Reading a mixed protein surface through binder variants

How does a small helical protein hold on to a surface that is greasy in one place and charged in the next? That is the problem here. The target is the LtfC/p132/Gp6 beta-sandwich domain-containing protein from Mycolicibacter, and the binder is a minibinder of 64 residues. Exposed strands offer backbone groups that want hydrogen-bond partners, oily side chains that want cover from water, and charged side chains that want an opposite charge or water. A good binder must answer all three at once.

Target sequence: MAIIYIVPRPAGARDDEDDKTRYVVSLTRNADCMFTIRAIDPDTSQPADWNCDVWVYVGLPGGKEQKVVATVTGSDAVVRIESEVGNQVKEGAAWQAVRSLPGSPLSLETPLMVGSFERADGGVPRV

Starting binder sequence: SASELIKEIRSIGSPELIKKFNAEFIKAFRKFRRENGGVTTEEQFDEIQYKVAKKVLEEYRASQ

Predicted structure:
């Protein structure tokens, strides 16, 4: 299982280090894609609880997107992209991770990272 | 193991040592992600922690 480690920043903060990193996730035809976004506390250098919802927007053809809600367990936000969705994703398609910080009366949705997909389905067509 | 070295760093109790370890680890981890496409195995993460913890402890012990 692929793991993407991140140091989540406060709402409104810019994460210039993550802007320089291309987060690439590999997709295989007719298989579910699973990866984990793991939060790290910079003061301890250890995994830290999310304590919030996390989801990913998966870019699809035609300017469409699919929201995939992660299963959050402690420091781990497990993203599962069903094969039916993953099969539609093109080489180089974008994805964006977001967290929803609890609040009253409204939660605060903040970006975590952006990335891309690559196809690993037995390679690029050679014909 | 990385966890044993991190426990040792914490047991020494020097705030400067702990702060140095955390800063050095985060720097090394971000560098690794930039060079390797952002996705990291748990083993690669542990190896980065181990190398940084070992380096920081050796420098601390040499300074005693």
């Amino acid at each position: 299982m692929a793991i993407i480690y991140i140091v989540p920043r406060p709402a409104g903060a810019r994460d210039d280090e993550d802007d320089k990193t291309r987060y690439v996730v590999s997709l295989t035809r007719n298989a579910d894609c699973m990866f984990t976004i793991r939060a790290i506390d910079p003061d301890t250098s250890q995994p830290a609880d999310w304590n919030c919802d996390v989801w990913v927007y998966v870019g699809l053809p035609g300017g469409k997107e699919q929201k995939v809600v992660a299963t959050v367990t402690g420091s781990d936000a497990v993203v599962r992209i069903e094969s039916e969705v993953g099969n539609q994703v093109k080489e180089g398609a974008a994805w964006q991770a977001v967290r929803s910080l609890p609040g009253s009366p409204l939660s605060l949705e903040t970006p975590l990272m952006v990335g891309s997909f690559e196809r690993a389905d037995g390679g690029v067509p050679r014909v | 193991s990385a966890s044993e070295l991190i426990k040792e760093i914490r047991s020494i109790g020097s705030p400067e040592l702990i702060k140095k370890f955390n800063a050095e680890f985060i720097k090394a981890f971000r560098k690794f992600r930039r060079e390797n496409g952002g996705v990291t195995t748990e083993e690669q993460f542990d190896e980065i922690q181990y190398k940084v913890a070992k380096k920081v402890l050796e420098e601390y012990r040499a300074s005693q």

On the target, Ile3, Tyr5, Val7 and Ile40 supply oily or aromatic surface, while Glu17, Asp18, Lys20 and Arg38 supply charge. Structures and outcomes alike are computed, not measured. The starting binder, which is the first template, has no reliably modelled position on the target, so its contacts cannot be listed. Each variant below is compared with the template of that moment.

1. What happens if two phenylalanines on the binder's second helix become smaller and lose their rings, as F21I/F25L? Both positions stay oily. Result: the variant is a poorer predicted binder, and the template stays as it is. Neither protein has a dependable modelled pose, so contacts cannot explain the drop. Losing two aromatic rings may cost oily surface, but the two changes are not separated.

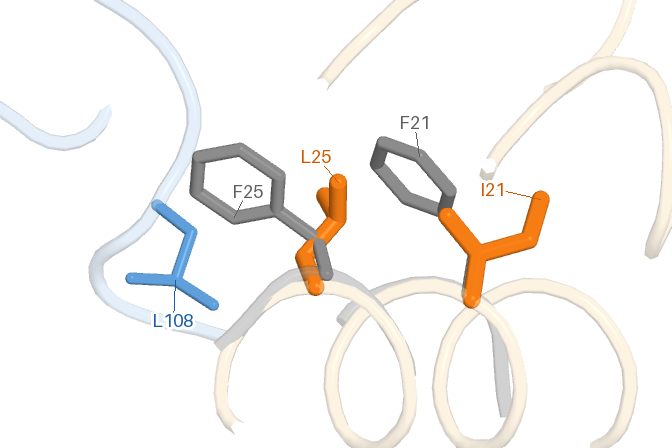
Close-up of F21I/F25L, with the old side chains gray, the new ones orange and the target's Leu108 blue; the old binder is laid onto the new pose. Here and below, any dashes link polar atoms that lie close in one sampled model; the text counts only contacts that most of the models share.

2. Consider F29Y/E42K. On helix 2, Phe29 gains a hydroxyl group; at helix 3, the acidic Glu42 becomes a basic lysine. Does the template gain from this? Result: predicted binding is weaker, and neither change is kept. The charge reversal is the more drastic step chemically, but without a trustworthy pose its share of the loss is unknown.

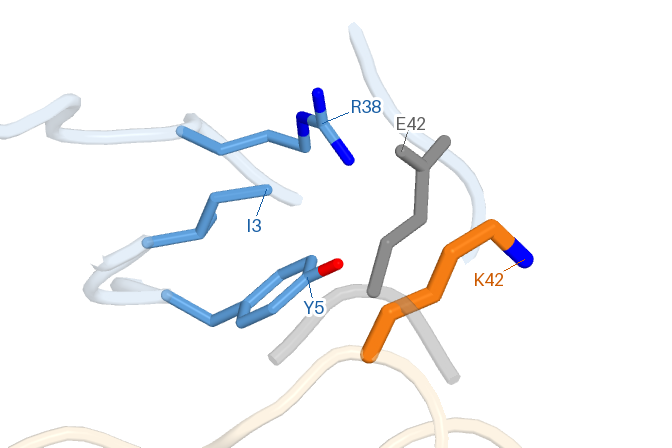
Close-up of E42K, with the target's Ile3, Tyr5 and Arg38.

3. Can Glu42 give up its charge but keep its length and polarity? F21L/E42Q tests that, along with a leucine in place of the Phe21 ring. Result: the variant comes out behind in the prediction, so the template stands. Glutamine can still hydrogen-bond but cannot form a salt bridge, which may matter. The leucine may matter too, and no reliable contacts decide between them.

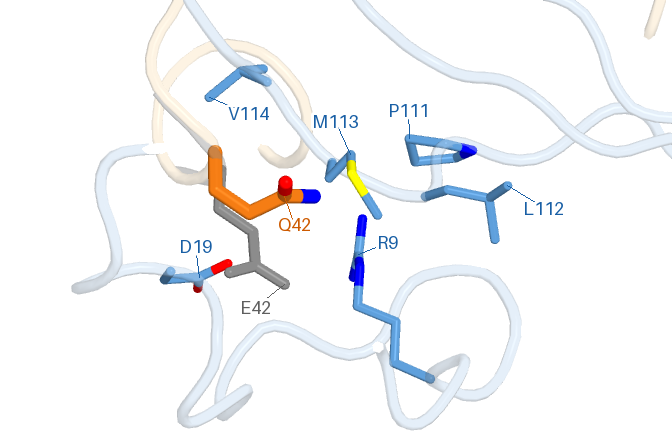
Close-up of E42Q, with the old binder laid onto the new pose and the target's Arg9, Asp19, Pro111, Leu112, Met113 and Val114.

4. What if the aromatic character stays and only its size or polarity shifts? F29W/F45Y puts a larger ring on helix 2 and adds a hydroxyl group to Phe45 on helix 3. Result: a predicted loss, with the template unchanged. Tryptophan may be too bulky, or the tyrosine hydroxyl may sit badly in oily surroundings; the uncertain pose supports neither idea over the other.

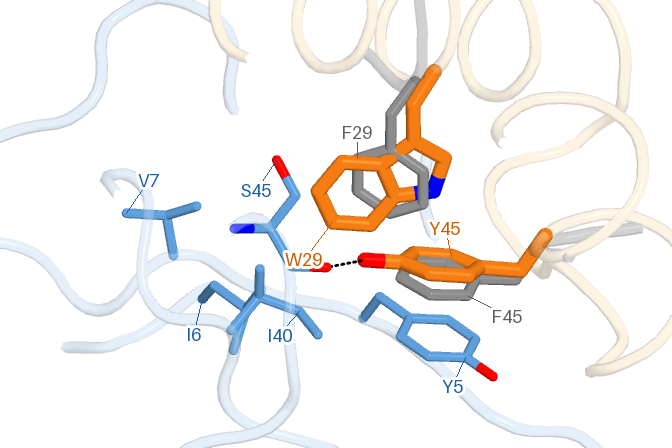
Close-up of F29W/F45Y, with the target's Tyr5, Ile6, Val7, Ile40 and Ser45.

5. How does helix 2 take two neighboring prolines, F29P/R30P? The pair removes an aromatic ring and a positive charge, and proline lacks the backbone NH that a helix normally uses. Result: the variant is predicted to bind more weakly, and the template carries on without it. A likely reason is damage to the helix itself, though no contacts are available to confirm it.

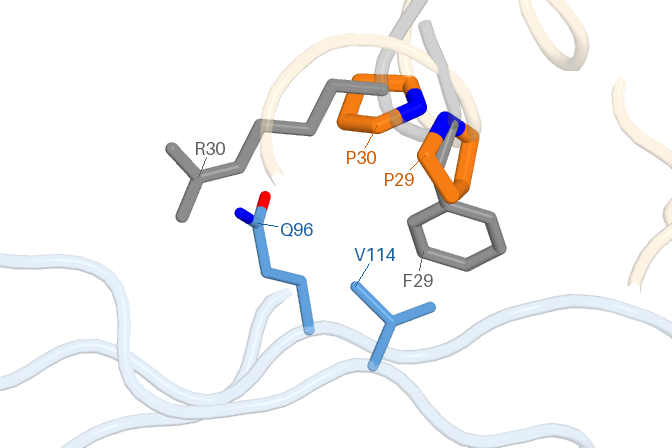
Close-up of F29P/R30P, with the old binder laid onto the new pose and the target's Gln96 and Val114.

6. Would helix 2 do better with more oily surface at one position and slightly less at another? N22F replaces a polar asparagine with a large ring, and I26V trims one carbon from an isoleucine. Result: the pair is a poorer predicted binder, and the template keeps Asn22 and Ile26. The asparagine's lost hydrogen-bonding ability may be the larger cost, but this test cannot isolate it.

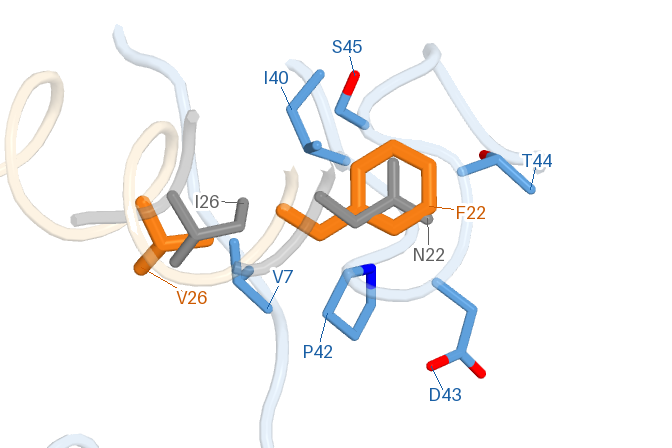
Close-up of N22F/I26V, with the target's Val7, Ile40, Pro42, Asp43, Thr44 and Ser45.

7. Now swap the character of two adjacent helix 2 positions: F29S turns an oily ring into a small polar group, and R30I turns a positive charge into an oily side chain. Which way does the prediction move? Result: downward, with weaker predicted binding and no change to the template. Serine offers much less oily surface than phenylalanine, a plausible cost, but the new isoleucine may share the blame.

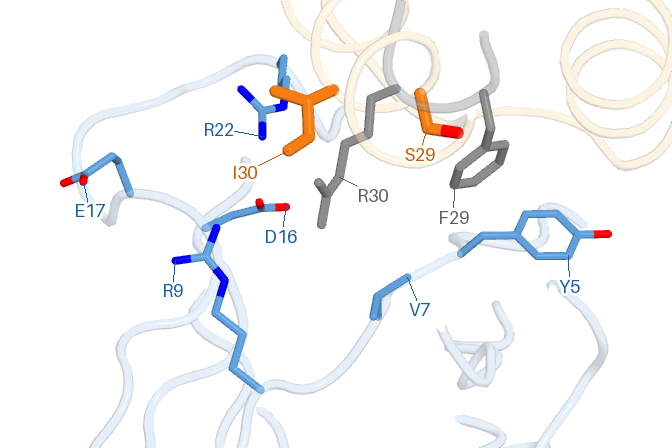
Close-up of F29S/R30I, with the target's Tyr5, Val7, Arg9, Asp16, Glu17 and Arg22.

8. On helix 3, E42N shortens the side chain and removes its charge, while F45L exchanges a ring for a smaller oily group. Can the helix afford both? Result: the variant falls behind the template in the prediction, so both original residues remain. The lost charge and the lost ring are each possible causes, and the modelled contacts are too uncertain to choose.

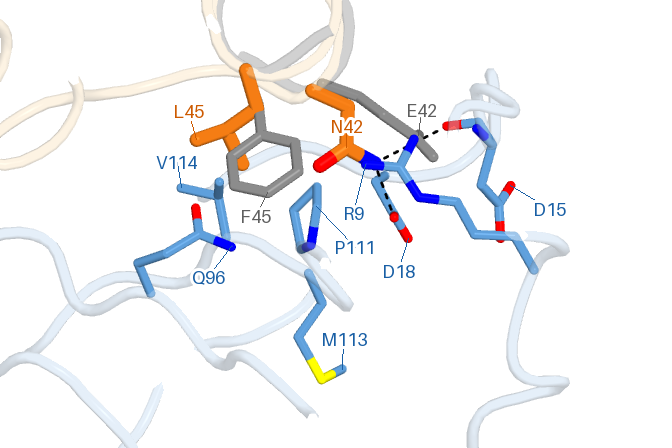
Close-up of E42N/F45L, with the old binder laid onto the new pose and the target's Arg9, Asp15, Asp18, Gln96, Pro111, Met113 and Val114.

9. Does a small branched side chain suit position 29? F29V tries one, joined by S11N, a swap of one polar residue for a larger one on helix 1. Result: predicted binding is weaker than the template's, and neither change is adopted. Valine is oily but much smaller than phenylalanine, so reduced coverage is one possibility; no dependable contacts are available to test it.

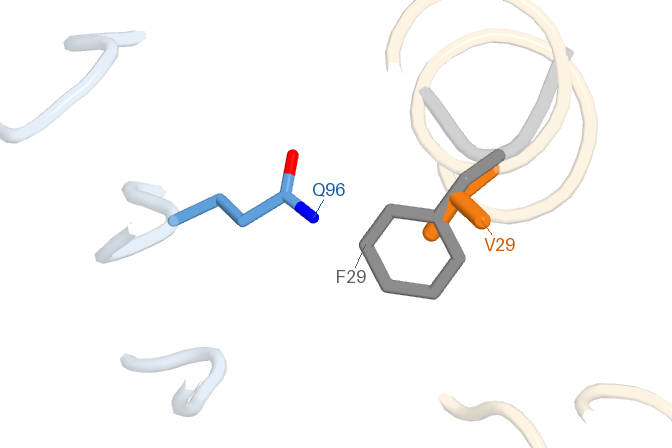
Close-up of F29V, with the old binder laid onto the new pose and the target's Gln96.

10. Here phenylalanine at position 22 comes with a new partner, E42R, which exchanges an acid for a base at helix 3. What does N22F/E42R do? Result: it comes out behind, and the template is still the starting sequence. Both the lost polar group and the reversed charge could hurt. The pose remains too uncertain to weigh them.

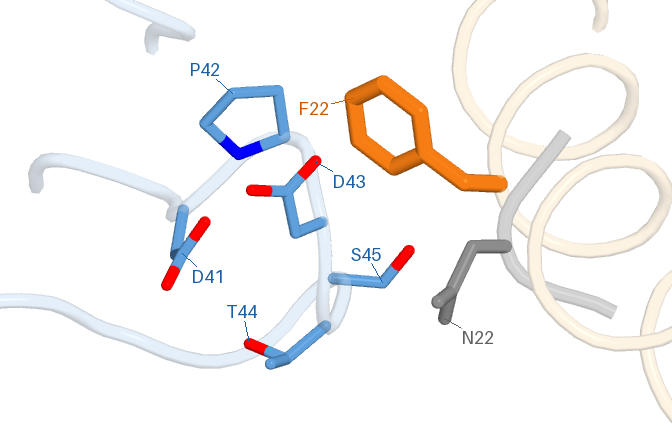
Close-up of N22F, with the target's Asp41, Pro42, Asp43, Thr44 and Ser45.

11. Take F29L/T40M: a flexible leucine replaces the ring on helix 2, and a long oily methionine replaces threonine in the loop before helix 3. Result: the variant is predicted to bind far more tightly, and both changes enter the template. The binder now has a confident modelled position. Met40 shares a backbone-to-backbone hydrogen bond with the target's Ile3 and rests its side chain against Tyr5, while Leu29 has no steady target contact. Methionine's oily length probably suits Tyr5, but the gain belongs to the pair.

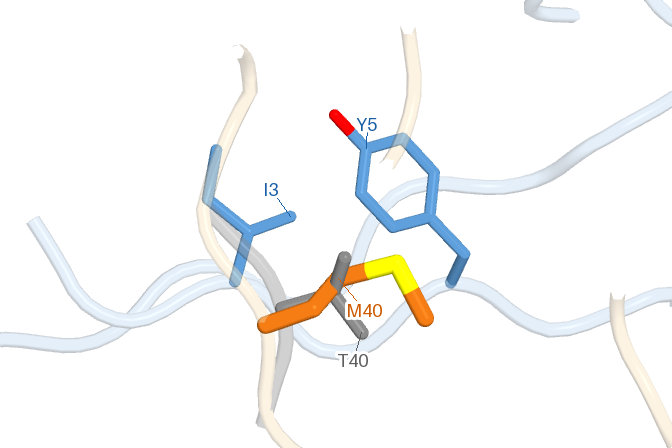
Close-up of T40M, with the target's Ile3 and Tyr5.

12. The same loop is now altered twice. V39I adds one carbon to a valine, and M40G strips position 40 of its side chain. How does the template respond? Result: a large predicted loss, so Val39 and Met40 stay. In the template, Val39 lies against the target's Ala2 and Ile4, and Met40 holds Ile3 and Tyr5. In the variant, no contact at either position can be trusted. Glycine has nothing to cover Tyr5 with, a likely contributor, though V39I is not cleared.

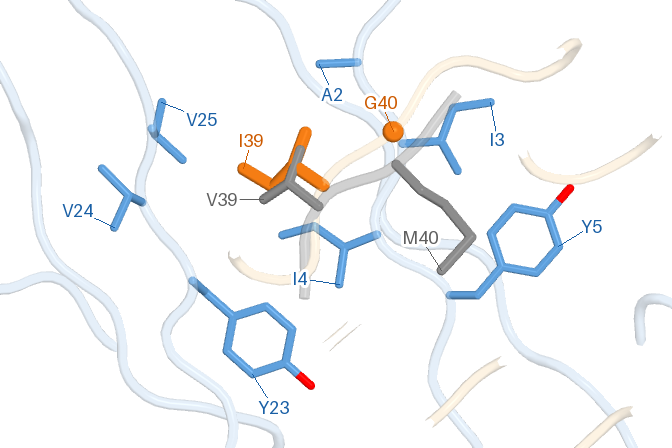
Close-up of V39I/M40G, with the target's Ala2, Ile3, Ile4, Tyr5, Tyr23, Val24 and Val25.

13. Can a shorter, neutral side chain serve where helix 2 carries Arg33? R33N asks this, together with S14D, which adds a negative charge in the loop between helices 1 and 2. Result: the variant is a far better predicted binder, and both changes join the template. Arg33 had a salt bridge with the target's Asp18, contact with Thr21 and a hydrogen bond to the backbone of Tyr5. Asn33 keeps that last bond, gives up the other two, and gains a hydrogen bond and contact with Tyr23. Nearby, Ile26 now meets Val7, Leu29 meets Tyr5, and Gly37 forms a backbone-to-backbone bond with Val24, while Gly38 loses one with Arg22. Asparagine's compact polar group may fit better here. Residue 14 has no steady contact before or after, yet its effect is not isolated.

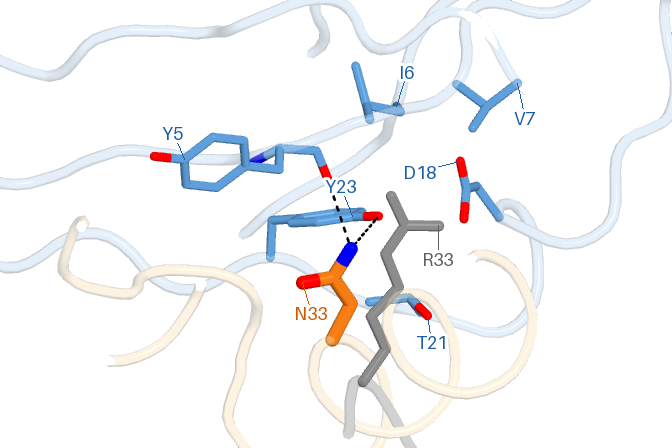
Close-up of R33N, with the target's Tyr5, Ile6, Val7, Asp18, Thr21 and Tyr23.

14. What if two charged residues become aromatic, as R30Y/E42F? One lies on helix 2, the other on helix 3. Result: the prediction puts the variant behind, and the template keeps both charges. Tyr30 trades Arg30's contact with the target's Glu17 for a hydrogen bond to the backbone of Val7 and contact with Val7 and Asp19. Glu42 had a salt bridge with Arg38 and lay against Ile3; Phe42 touches Ile3, Tyr5 and Arg38 only lightly. Losing the charge pair probably costs something, though the tyrosine may also contribute.

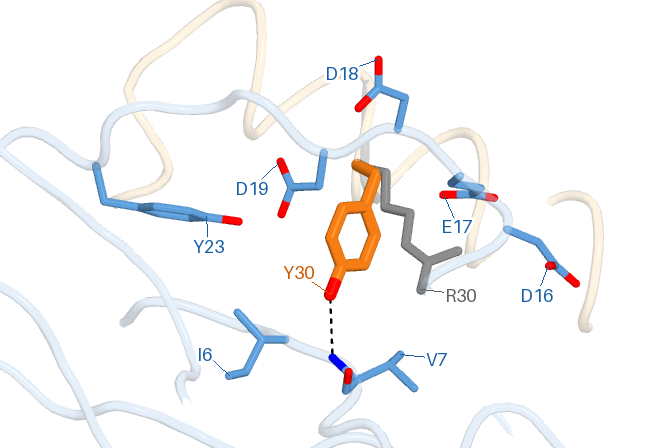
Close-up of R30Y, with the target's Ile6, Val7, Asp16, Glu17, Asp18, Asp19 and Tyr23.

15. Next, F25L/I26K alters two neighbors on helix 2: one loses its ring, the other exchanges an oily side chain for a positive charge. Is either tolerated? Result: together they bring a large predicted loss, and the template is unchanged. Phe25 had covered the target's Ser45, and Ile26 had sat against Val7 and Pro42; neither replacement has a reliable contact. A charged lysine is probably a poor match for Val7 and Pro42, but the leucine's part remains open.

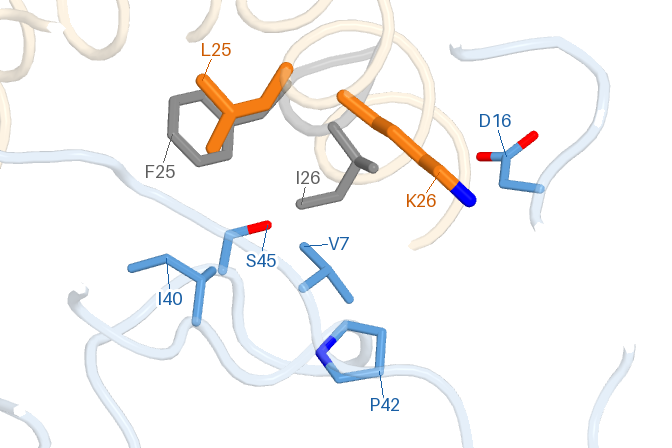
Close-up of F25L/I26K, with the target's Val7, Asp16, Ile40, Pro42 and Ser45.

16. F25M replaces a ring with a flexible oily chain, and R34Q removes a positive charge farther along helix 2. Does the balance shift? Result: hardly at all; predicted binding is about level with the template, which stays in place. Met25 still covers the target's Ser45. Arg34's contact with Lys20 fades to light touches on Glu17, Lys20 and Thr21. Elsewhere, Asn22 and Ile26 gain contact with Ser45, and Leu29 moves from Tyr5 to Ile40, but Asn33 loses its bond to Tyr23 and Gln49 its bond to the backbone of Ser45. These gains and losses may roughly cancel.

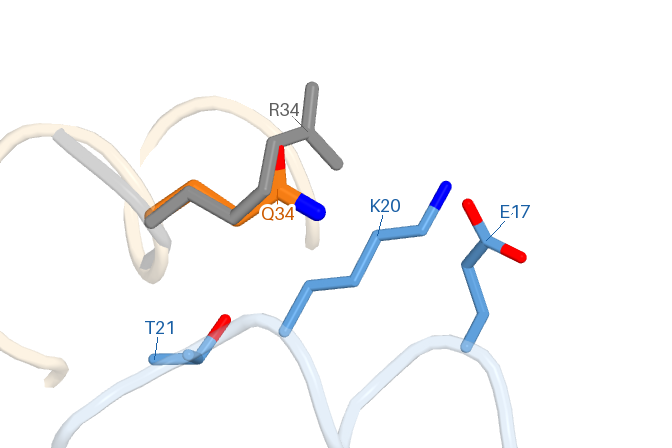
Close-up of R34Q, with the target's Glu17, Lys20 and Thr21.

17. Finally for helix 2, F21H exchanges an oily ring for a more polar one, and I26V again trims a carbon. What does the pair do to the template? Result: predicted binding is about the same, and neither change is carried forward. His21 touches the target's Ser45 more lightly than Phe21 did, while Val26 keeps the contacts with Val7 and Pro42. Leu29 adds Ile40, but Asn22 loses contact with Asp43 and Gln49 loses its backbone bond to Ser45. Valine is still oily, which may be why position 26 holds its place.

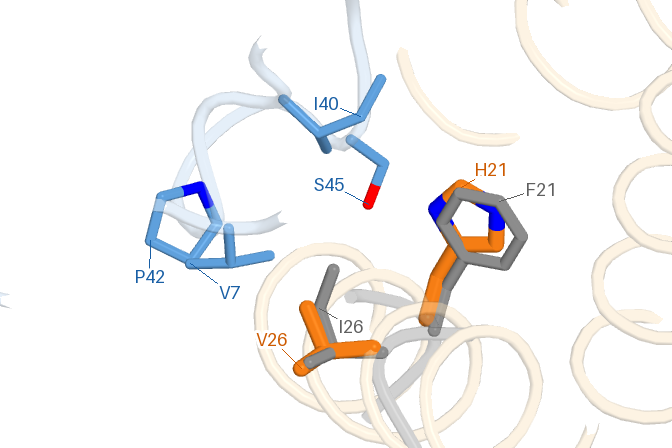
Close-up of F21H/I26V, with the target's Val7, Ile40, Pro42 and Ser45.

The best design overall is therefore the template from variant 13, carrying S14D, F29L, R33N and T40M. It is predicted to bind far more tightly than the start, with a confident modelled interface.

Final binder sequence: SASELIKEIRSIGDPELIKKFNAEFIKALRKFNRENGGVMTEEQFDEIQYKVAKKVLEEYRASQ

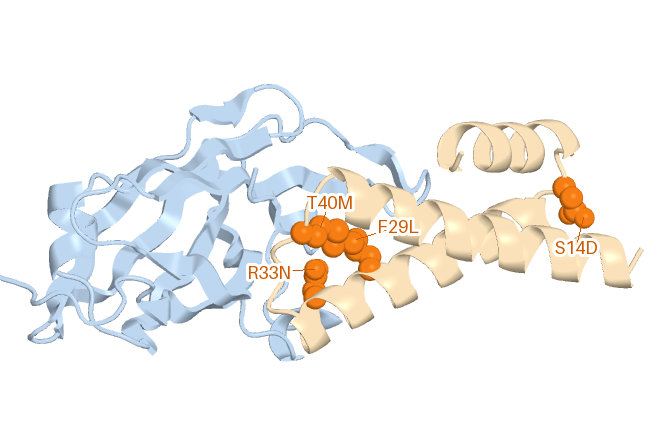
The whole final complex, with the target pale blue, the binder pale orange and the side chains that differ from the start shown as orange spheres.

What does this target want from a binder? The predictions favor an oily core with polar groups placed around it. At position 40, methionine covers the target's Tyr5 while its backbone bonds to Ile3; glycine there accompanies a large predicted loss. Val39 adds oily contact with Ala2 and Ile4, and Phe45 covers Tyr5 and Ile40. Position 26 wants an oily side chain against Val7 and Pro42: valine appears workable, whereas lysine is a risk. Position 25 seems to accept methionine over Ser45, but leucine is in a losing pair both times it appears. Leucine is the only replacement for Phe29 found in a winning pair.

Polar positions need more specific matches. Asn33 bonds to Tyr23 and to the backbone of Tyr5. Asn22 bonds to Ser45 and to the backbone of Asp43, and phenylalanine there loses in both pairs that carry it. Arg10 and Gln49 add bonds to the backbones of Thr44 and Ser45. Glu42 pairs its charge with Arg38, and all five replacements tried, whether basic, neutral or aromatic, come out behind. Arg30 sits near Glu17, and its replacements lose too, always in company with another change.

The predictions therefore advise against burying charge beside Val7 and Pro42, removing the acid that faces Arg38, or emptying the loop position that covers Tyr5. Because changes came in pairs, these remain lessons about likely causes, and whether any of these designs really binds is unknown.